# Profilin and a Small Helical Binder: Reading an Interface One Mutation at a Time

Target, profilin from *Aspergillus* (possibly one domain of it): MNANGAVDHLVTQGFTRAAVYSVTAADFAAQGGDWQAGPSDIRLLIDGFSDPDNVVDRDFTINGSQYTLEVRDETLLYCPSDADTILFAHKNGESIVLGEFIVGALSLKEAELNIKEVAYVMATKRP
Starting binder, a 63-residue minibinder: GMLVRLDVRGAEVDVEISLDEKNYAHHRILSASAPLTENLEDHIEISARKFARGVRRARRAAQ

Backbone model:
């Protein structure tokens, strides 16, 4: 599964929008639906995995929505908005998989399992 | 720490979340479309995180 396939799968499973970013470069990206994120916003998410104590509770903007960075587990960020939208960010090796979803459209467990699953399949298909 | 009280009345759940004696909130959760048990756990986590975030923001603004 490539990045475009991962994004399409997440949207099919009920995410409003999804994207894949490279941890080391911005040239590895794919999107489902509309997706707008600045390099500094993506860097903040990367820092959330490597240096969470310095970045938790910071606000950032993706797709015109303001999110707050929180941690759900070692590889998964929970980023709530002021609306009913949640952003999950999952790091797996060189990739960060992003998914926006509406509360109730997916359970938190379903969103977590789906995003981790596509990240795993992408990683196992690399030469 | 954080205390959560639940008062279940059919398809409605009242949730009281307390961080300390002066910081607590009440939420009412209505199950509209999802199984109550899955929906309840998510709503508890979402509500607790939202309340804690509000308290942290209020404390930061008061400094």

Everything said here about structure and binding is inferred by computation; none of it has been observed in an experiment. Whether any of these designs really binds is unknown.

The site on the target mixes charged and greasy patches. Asp57, Asp59 and Glu70 are acidic, Arg72 is basic, and Val103, Ser107 and Leu108 form a less charged edge. The starting binder meets it with one face of its first helix. At one end of that face, binder Asp42 hydrogen-bonds through its side chain to the backbone of target Leu108 and rests against Ser107 and Leu108. Next, binder Glu45 forms a salt bridge with target Arg72, and binder Ile46 touches target Val103. Further along, binder Arg49, Arg53, Arg56 and Arg57 face the acidic residues.

Each variant below carries one mutation and is compared with the incumbent, the best design so far. A variant predicted to bind better becomes the new incumbent. Try to answer each question before reading on.

## 1. E12T

Classify the E12T variant as affinity-enhancing, affinity-reducing or neutral toward the target.

Neutral, by prediction; the incumbent stays. Position 12 lies in the binder's second strand, away from the site. Neither Glu12 nor Thr12 makes a steady contact with the target. Swapping a charged side chain for a smaller polar one probably matters little here because there is no partner to lose.

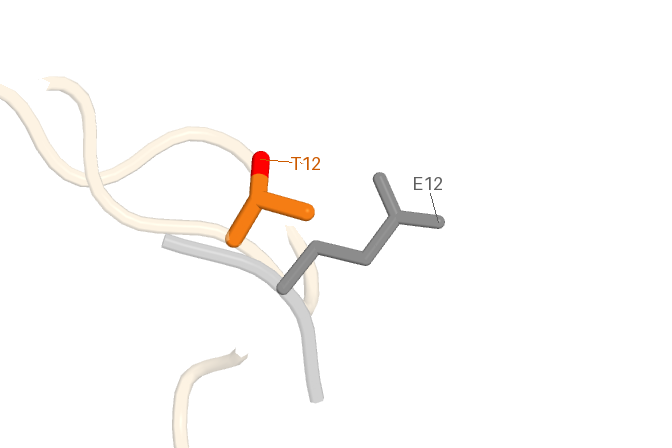
Close-up of E12T, with the old side chain in gray, the new one in orange and no target residue (these would be blue) close enough to be drawn. Dashes in these pictures mark polar contacts in a single prediction; the text counts only contacts that most of the models share.

## 2. E45Y

If we make E45Y, do we lose affinity?

Yes, predicted affinity falls, and the incumbent stays. Glu45 sits on the binder's first helix, where it pairs with target Arg72 and rests against target Leu108. With Tyr45 the model no longer places the complex reliably, so no new contacts can be read. A likely reason is the lost negative charge: tyrosine is large and aromatic, but it cannot form a salt bridge with Arg72.

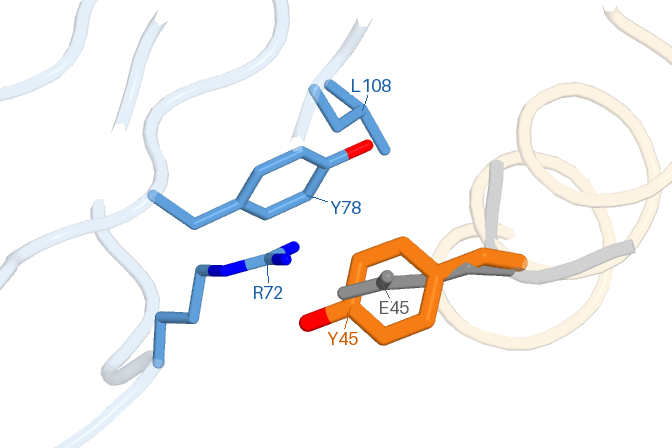
Close-up of E45Y, with target residues Arg72, Tyr78 and Leu108.

## 3. D42Q

How is binding affected by D42Q?

Very negatively, according to the prediction, so the incumbent stays. Binder Asp42, on the first helix, holds the backbone of target Leu108 with a side-chain hydrogen bond and touches Ser107 and Leu108. The Gln42 variant yields no dependable placement. Glutamine is still polar, but it is longer and uncharged, and the site probably suits the short, acidic side chain better.

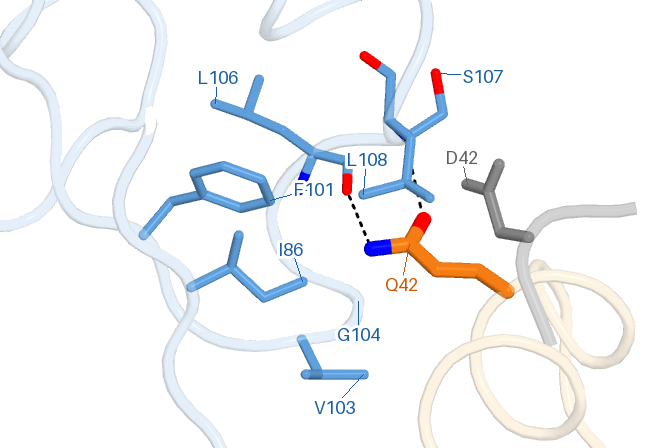
Close-up of D42Q, with target residues Ile86, Phe101, Val103, Gly104, Leu106, Ser107 and Leu108.

## 4. R56Q

Does R56Q weaken or strengthen binding to the target?

It weakens it greatly, the model predicts, and the incumbent is kept. Arg56 is on the binder's first helix, with salt bridges to target Asp57 and Glu70. Once it becomes Gln56, the predicted pose cannot be trusted. Glutamine can hydrogen-bond but has no positive charge, so the probable cost is the attraction to two acidic residues.

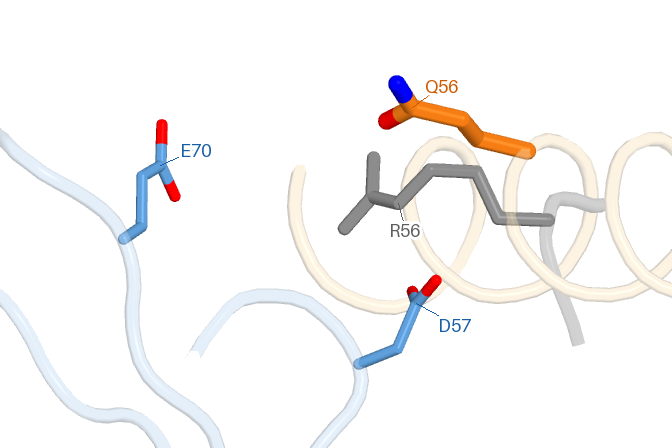
Close-up of R56Q, with target residues Asp57 and Glu70.

## 5. D42L

Classify the D42L variant as affinity-enhancing, affinity-reducing or neutral toward the target.

Affinity-reducing, with a large predicted loss; the incumbent stays. This is the same helix position as in D42Q, now given a greasy side chain. Leucine might seem a fair match for target Leu108, but the model finds no reliable pose. The likely trouble is that leucine cannot replace aspartate's hydrogen bond to the Leu108 backbone.

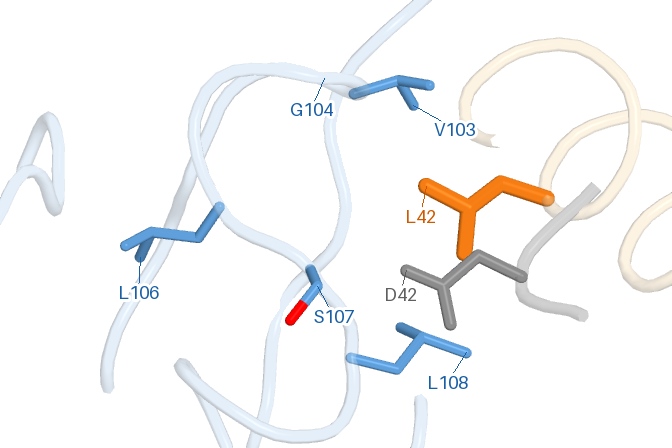
Close-up of D42L, with target residues Val103, Gly104, Leu106, Ser107 and Leu108.

## 6. E45M

If we make E45M, do we lose affinity?

Yes, and the predicted loss is large, so the incumbent stays. Methionine is flexible and greasy, and could in principle still touch target Leu108. It cannot pair with target Arg72 as binder Glu45 does, and that missing charge is the likeliest problem. The complex is again not placed with confidence, so the contacts of Met45 are unknown.

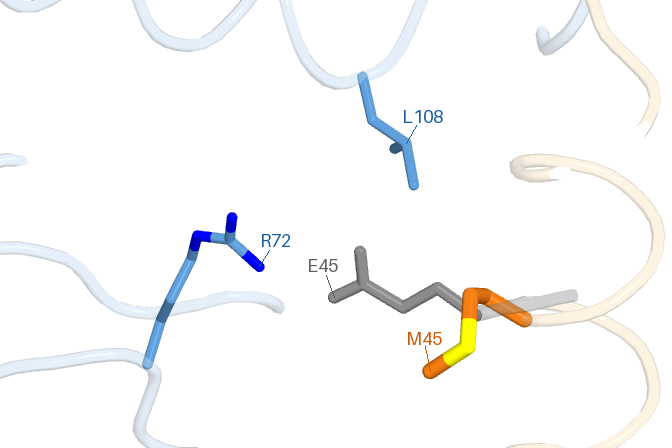
Close-up of E45M, with target residues Arg72 and Leu108.

## 7. R57K

How is binding affected by R57K?

It isn't, really, as far as the prediction shows; the incumbent stays. Arg57, on the binder's first helix, has a salt bridge with target Asp59 and a hydrogen bond to target Thr68. Lys57 keeps the first and gives up the second, while binder Arg60 now touches target Asp57. Retaining the positive charge opposite Asp59 is probably what makes this swap tolerable.

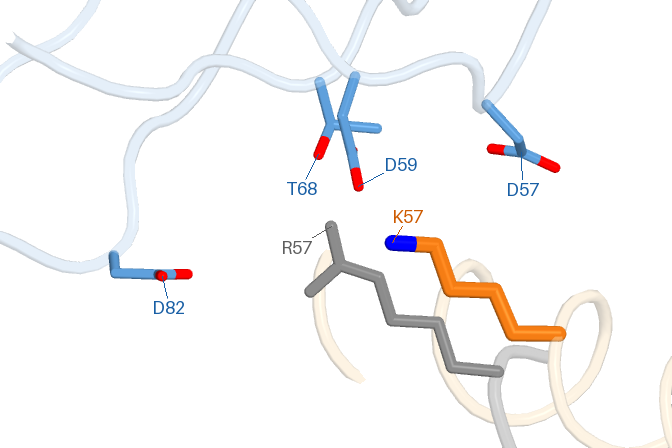
Close-up of R57K, with target residues Asp57, Asp59, Thr68 and Asp82.

## 8. R49E

Does R49E weaken or strengthen binding to the target?

It weakens it greatly, by prediction, and the incumbent stays. Arg49 sits mid-helix, where it forms a salt bridge with target Glu70, hydrogen-bonds through its side chain to the backbone of Val71 and lies against Tyr78. Glu49 reverses the charge, and no trustworthy pose results. Two negative side chains, binder Glu49 and target Glu70, would be expected to repel each other.

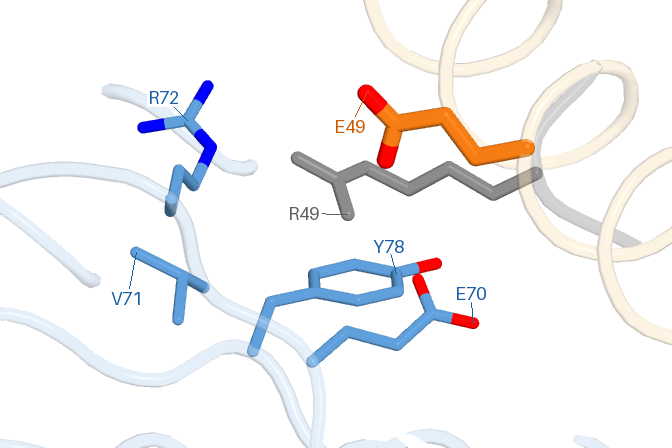
Close-up of R49E, the variant laid onto the earlier design's pose, with target residues Glu70, Val71, Arg72 and Tyr78.

## 9. R49K

Classify the R49K variant as affinity-enhancing, affinity-reducing or neutral toward the target.

Affinity-reducing, and again the predicted drop is large; the incumbent stays. This mutation keeps the positive charge that R49E reversed, yet the model still gives no firm pose. Charge alone therefore seems insufficient at position 49. Arginine has a broader, flatter end group with more hydrogen-bonding capacity than lysine's, which may be what serving Glu70, Val71 and Tyr78 together requires.

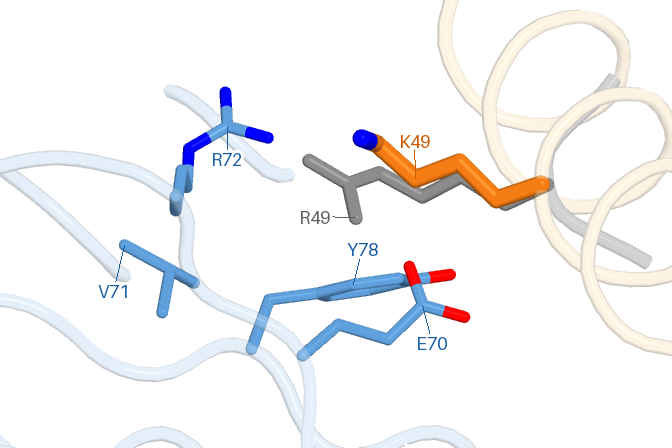
Close-up of R49K, with target residues Glu70, Val71, Arg72 and Tyr78.

## 10. S18T

If we make S18T, do we lose affinity?

No, we gain it, and by a large predicted margin: this variant becomes the new incumbent. Position 18 is in the binder's second strand and has no steady target contact before or after. The changes appear elsewhere. Binder Tyr24 now touches target Val71, and binder Glu38 hydrogen-bonds to target Ser107 and rests against it, while binder Arg57 loses its hydrogen bond to Thr68. Threonine generally suits strands better than serine, so the benefit may come through the binder's own fold, but the contacts don't prove it.

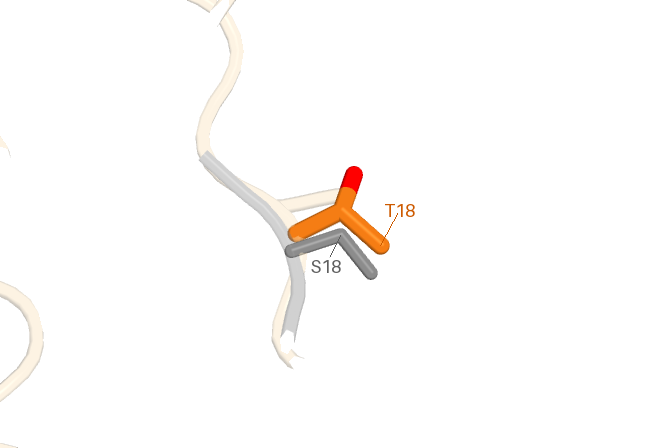
Close-up of S18T, the old binder laid onto the new pose, with no target residue close enough to be drawn.

## 11. S47A

How is binding affected by S47A?

It isn't, really, on the model's reckoning, so the S18T design remains the incumbent. Ser47 is on the binder's first helix but makes no steady contact with the target, and neither does Ala47. Binder Arg56 no longer rests against target Asp57, without a noticeable predicted cost. Removing one small hydroxyl group probably matters little where it has no target partner.

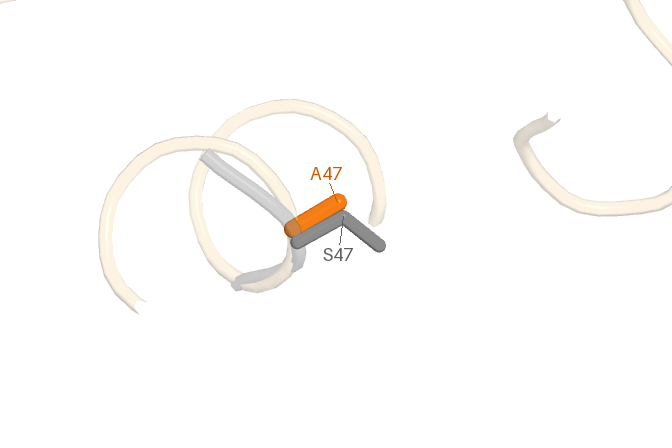
Close-up of S47A, with no target residue close enough to be drawn.

## 12. E45Q

Does E45Q weaken or strengthen binding to the target?

It weakens it, the prediction says, and the incumbent stays. This time the pose is readable. Gln45 still touches target Leu108 and hydrogen-bonds to target Arg72, but the salt bridge is gone. Other contacts shift too: binder Arg9 pairs with target Asp84 and Arg53 reaches Asp57, while Arg56 leaves Val56 and Arg60 leaves Asp57. The lost charge is the likely culprit, since glutamine is close to glutamate in size and shape.

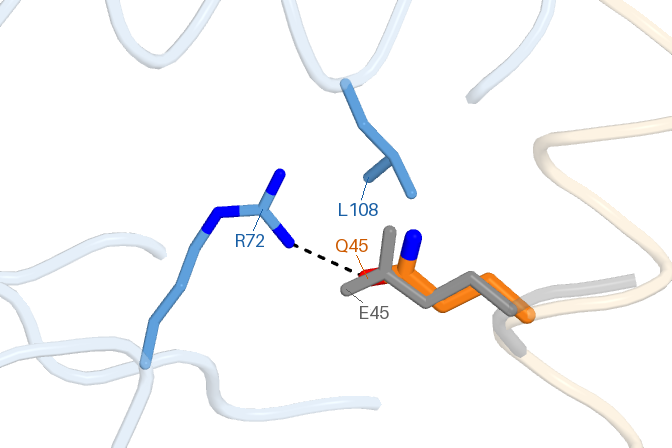
Close-up of E45Q, with target residues Arg72 and Leu108.

## 13. D42Y

Classify the D42Y variant as affinity-enhancing, affinity-reducing or neutral toward the target.

Affinity-reducing, with a large predicted loss, and the incumbent stays. Tyr42 brings a bulky aromatic ring to the spot where binder Asp42 meets target Ser107 and Leu108. No reliable pose emerges. Tyrosine has a polar hydroxyl but lacks aspartate's compact size and negative charge, which probably explains the loss, as it could for glutamine and leucine.

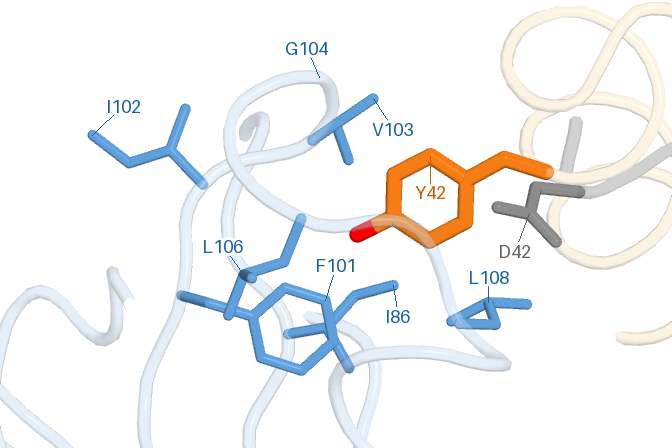
Close-up of D42Y, with target residues Ile86, Phe101, Ile102, Val103, Gly104, Leu106 and Leu108.

## 14. Y24R

If we make Y24R, do we lose affinity?

No, we gain it, according to the prediction, and this variant replaces the incumbent. Position 24 is in the binder's third strand, where Tyr24 rests against target Val71. Arg24 keeps that contact. Elsewhere, binder Arg53 now touches target Asp57, and binder Arg56 no longer touches Val56. These contacts don't clearly explain the gain: Arg24 itself shows no new salt bridge.

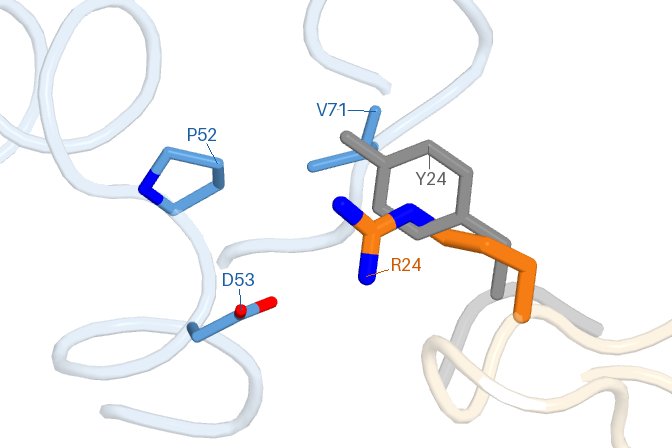
Close-up of Y24R, with target residues Pro52, Asp53 and Val71.

## 15. R60K

How is binding affected by R60K?

It is predicted to hold steady, so the incumbent, now carrying S18T and Y24R, stays. Arg60 lies toward the far end of the binder's first helix, with a salt bridge to target Asp57. Lys60 makes no steady contact at all, yet little changes overall. Perhaps this salt bridge adds little, since binder Arg56 also pairs with Asp57.

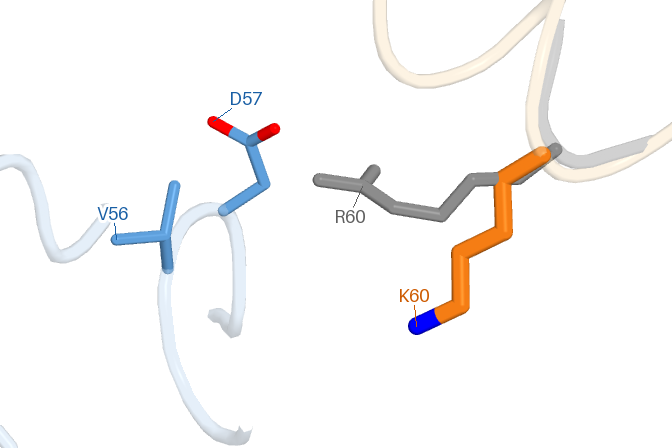
Close-up of R60K, with target residues Val56 and Asp57.

## 16. K22E

Does K22E weaken or strengthen binding to the target?

Neither; predicted binding is steady and the incumbent stays. Lys22 is in a loop of the binder, with only a marginal contact to target Asp53. Glu22 has the same faint contact despite its reversed charge. At the rim of an interface, a contact this slight probably carries too little weight for the charge to matter.

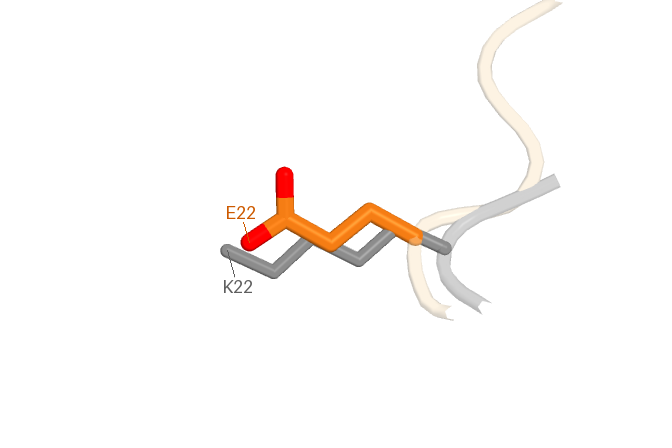
Close-up of K22E, with no target residue close enough to be drawn.

## 17. R56I

Classify the R56I variant as affinity-enhancing, affinity-reducing or neutral toward the target.

Affinity-reducing, with a large predicted loss; the incumbent stays. Binder Arg56 has salt bridges with target Asp57 and Glu70. Ile56 loses both and only grazes Asp57, and binder Arg60 also stops touching Asp57. As with glutamine at this position, the missing positive charge is the likely cause; isoleucine offers the acidic pair no polar partner at all.

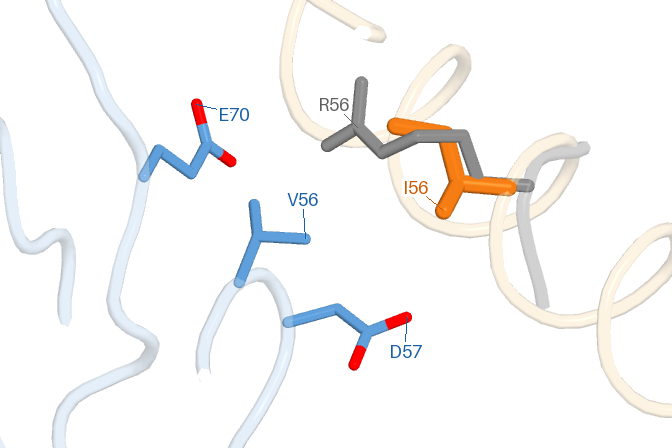
Close-up of R56I, with target residues Val56, Asp57 and Glu70.

## The design that remains

The overall best is the starting binder with S18T + Y24R, predicted to bind far better than the start: GMLVRLDVRGAEVDVEITLDEKNRAHHRILSASAPLTENLEDHIEISARKFARGVRRARRAAQ

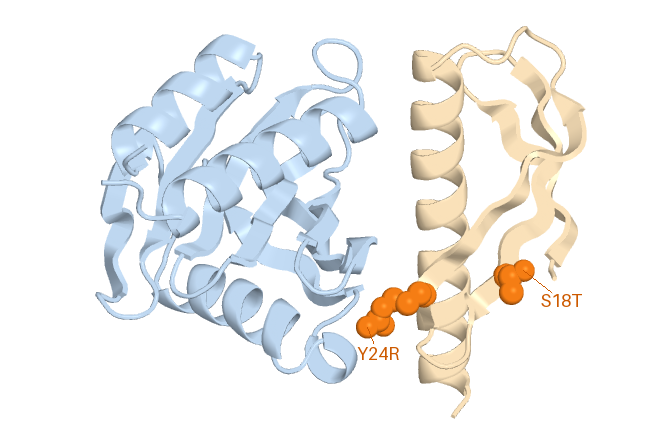
The whole final complex, with the target in pale blue, the binder in pale orange and the side chains that differ from the start as orange spheres.

## What this target wants from a binder

The predictions favor a helix whose charges mirror those of profilin. At position 42 they favor a short acidic side chain that can hydrogen-bond to the backbone of target Leu108; glutamine, leucine and tyrosine all fare far worse. At position 45 they favor glutamate opposite target Arg72. Glutamine, tyrosine and methionine all lose ground, even though glutamine keeps a hydrogen bond.

Facing the acidic patch, position 49 appears to need arginine specifically, because even lysine costs a great deal. Position 56 favors arginine over uncharged glutamine or isoleucine; lysine is untested there. Position 57 accepts lysine in place of arginine, and so does position 60, even with its target contact lost.

Binder Ile46, against target Ile86 and Val103, and binder Arg53, beside Asp57, Thr68 and Glu70, look well matched in the final model. Neither was mutated, so their importance remains an inference.

Away from the helix face, the lessons are less certain. S18T brings a large predicted gain without touching the target, and Y24R a further one that its contacts don't explain. Both suggest that positions outside the main contact face deserve attention, though E12T, K22E and S47A show that many such changes may do nothing.

What to avoid, on these predictions, is removing or reversing a charge that has a clear partner on the target, or assuming that a larger or greasier side chain will make up for it.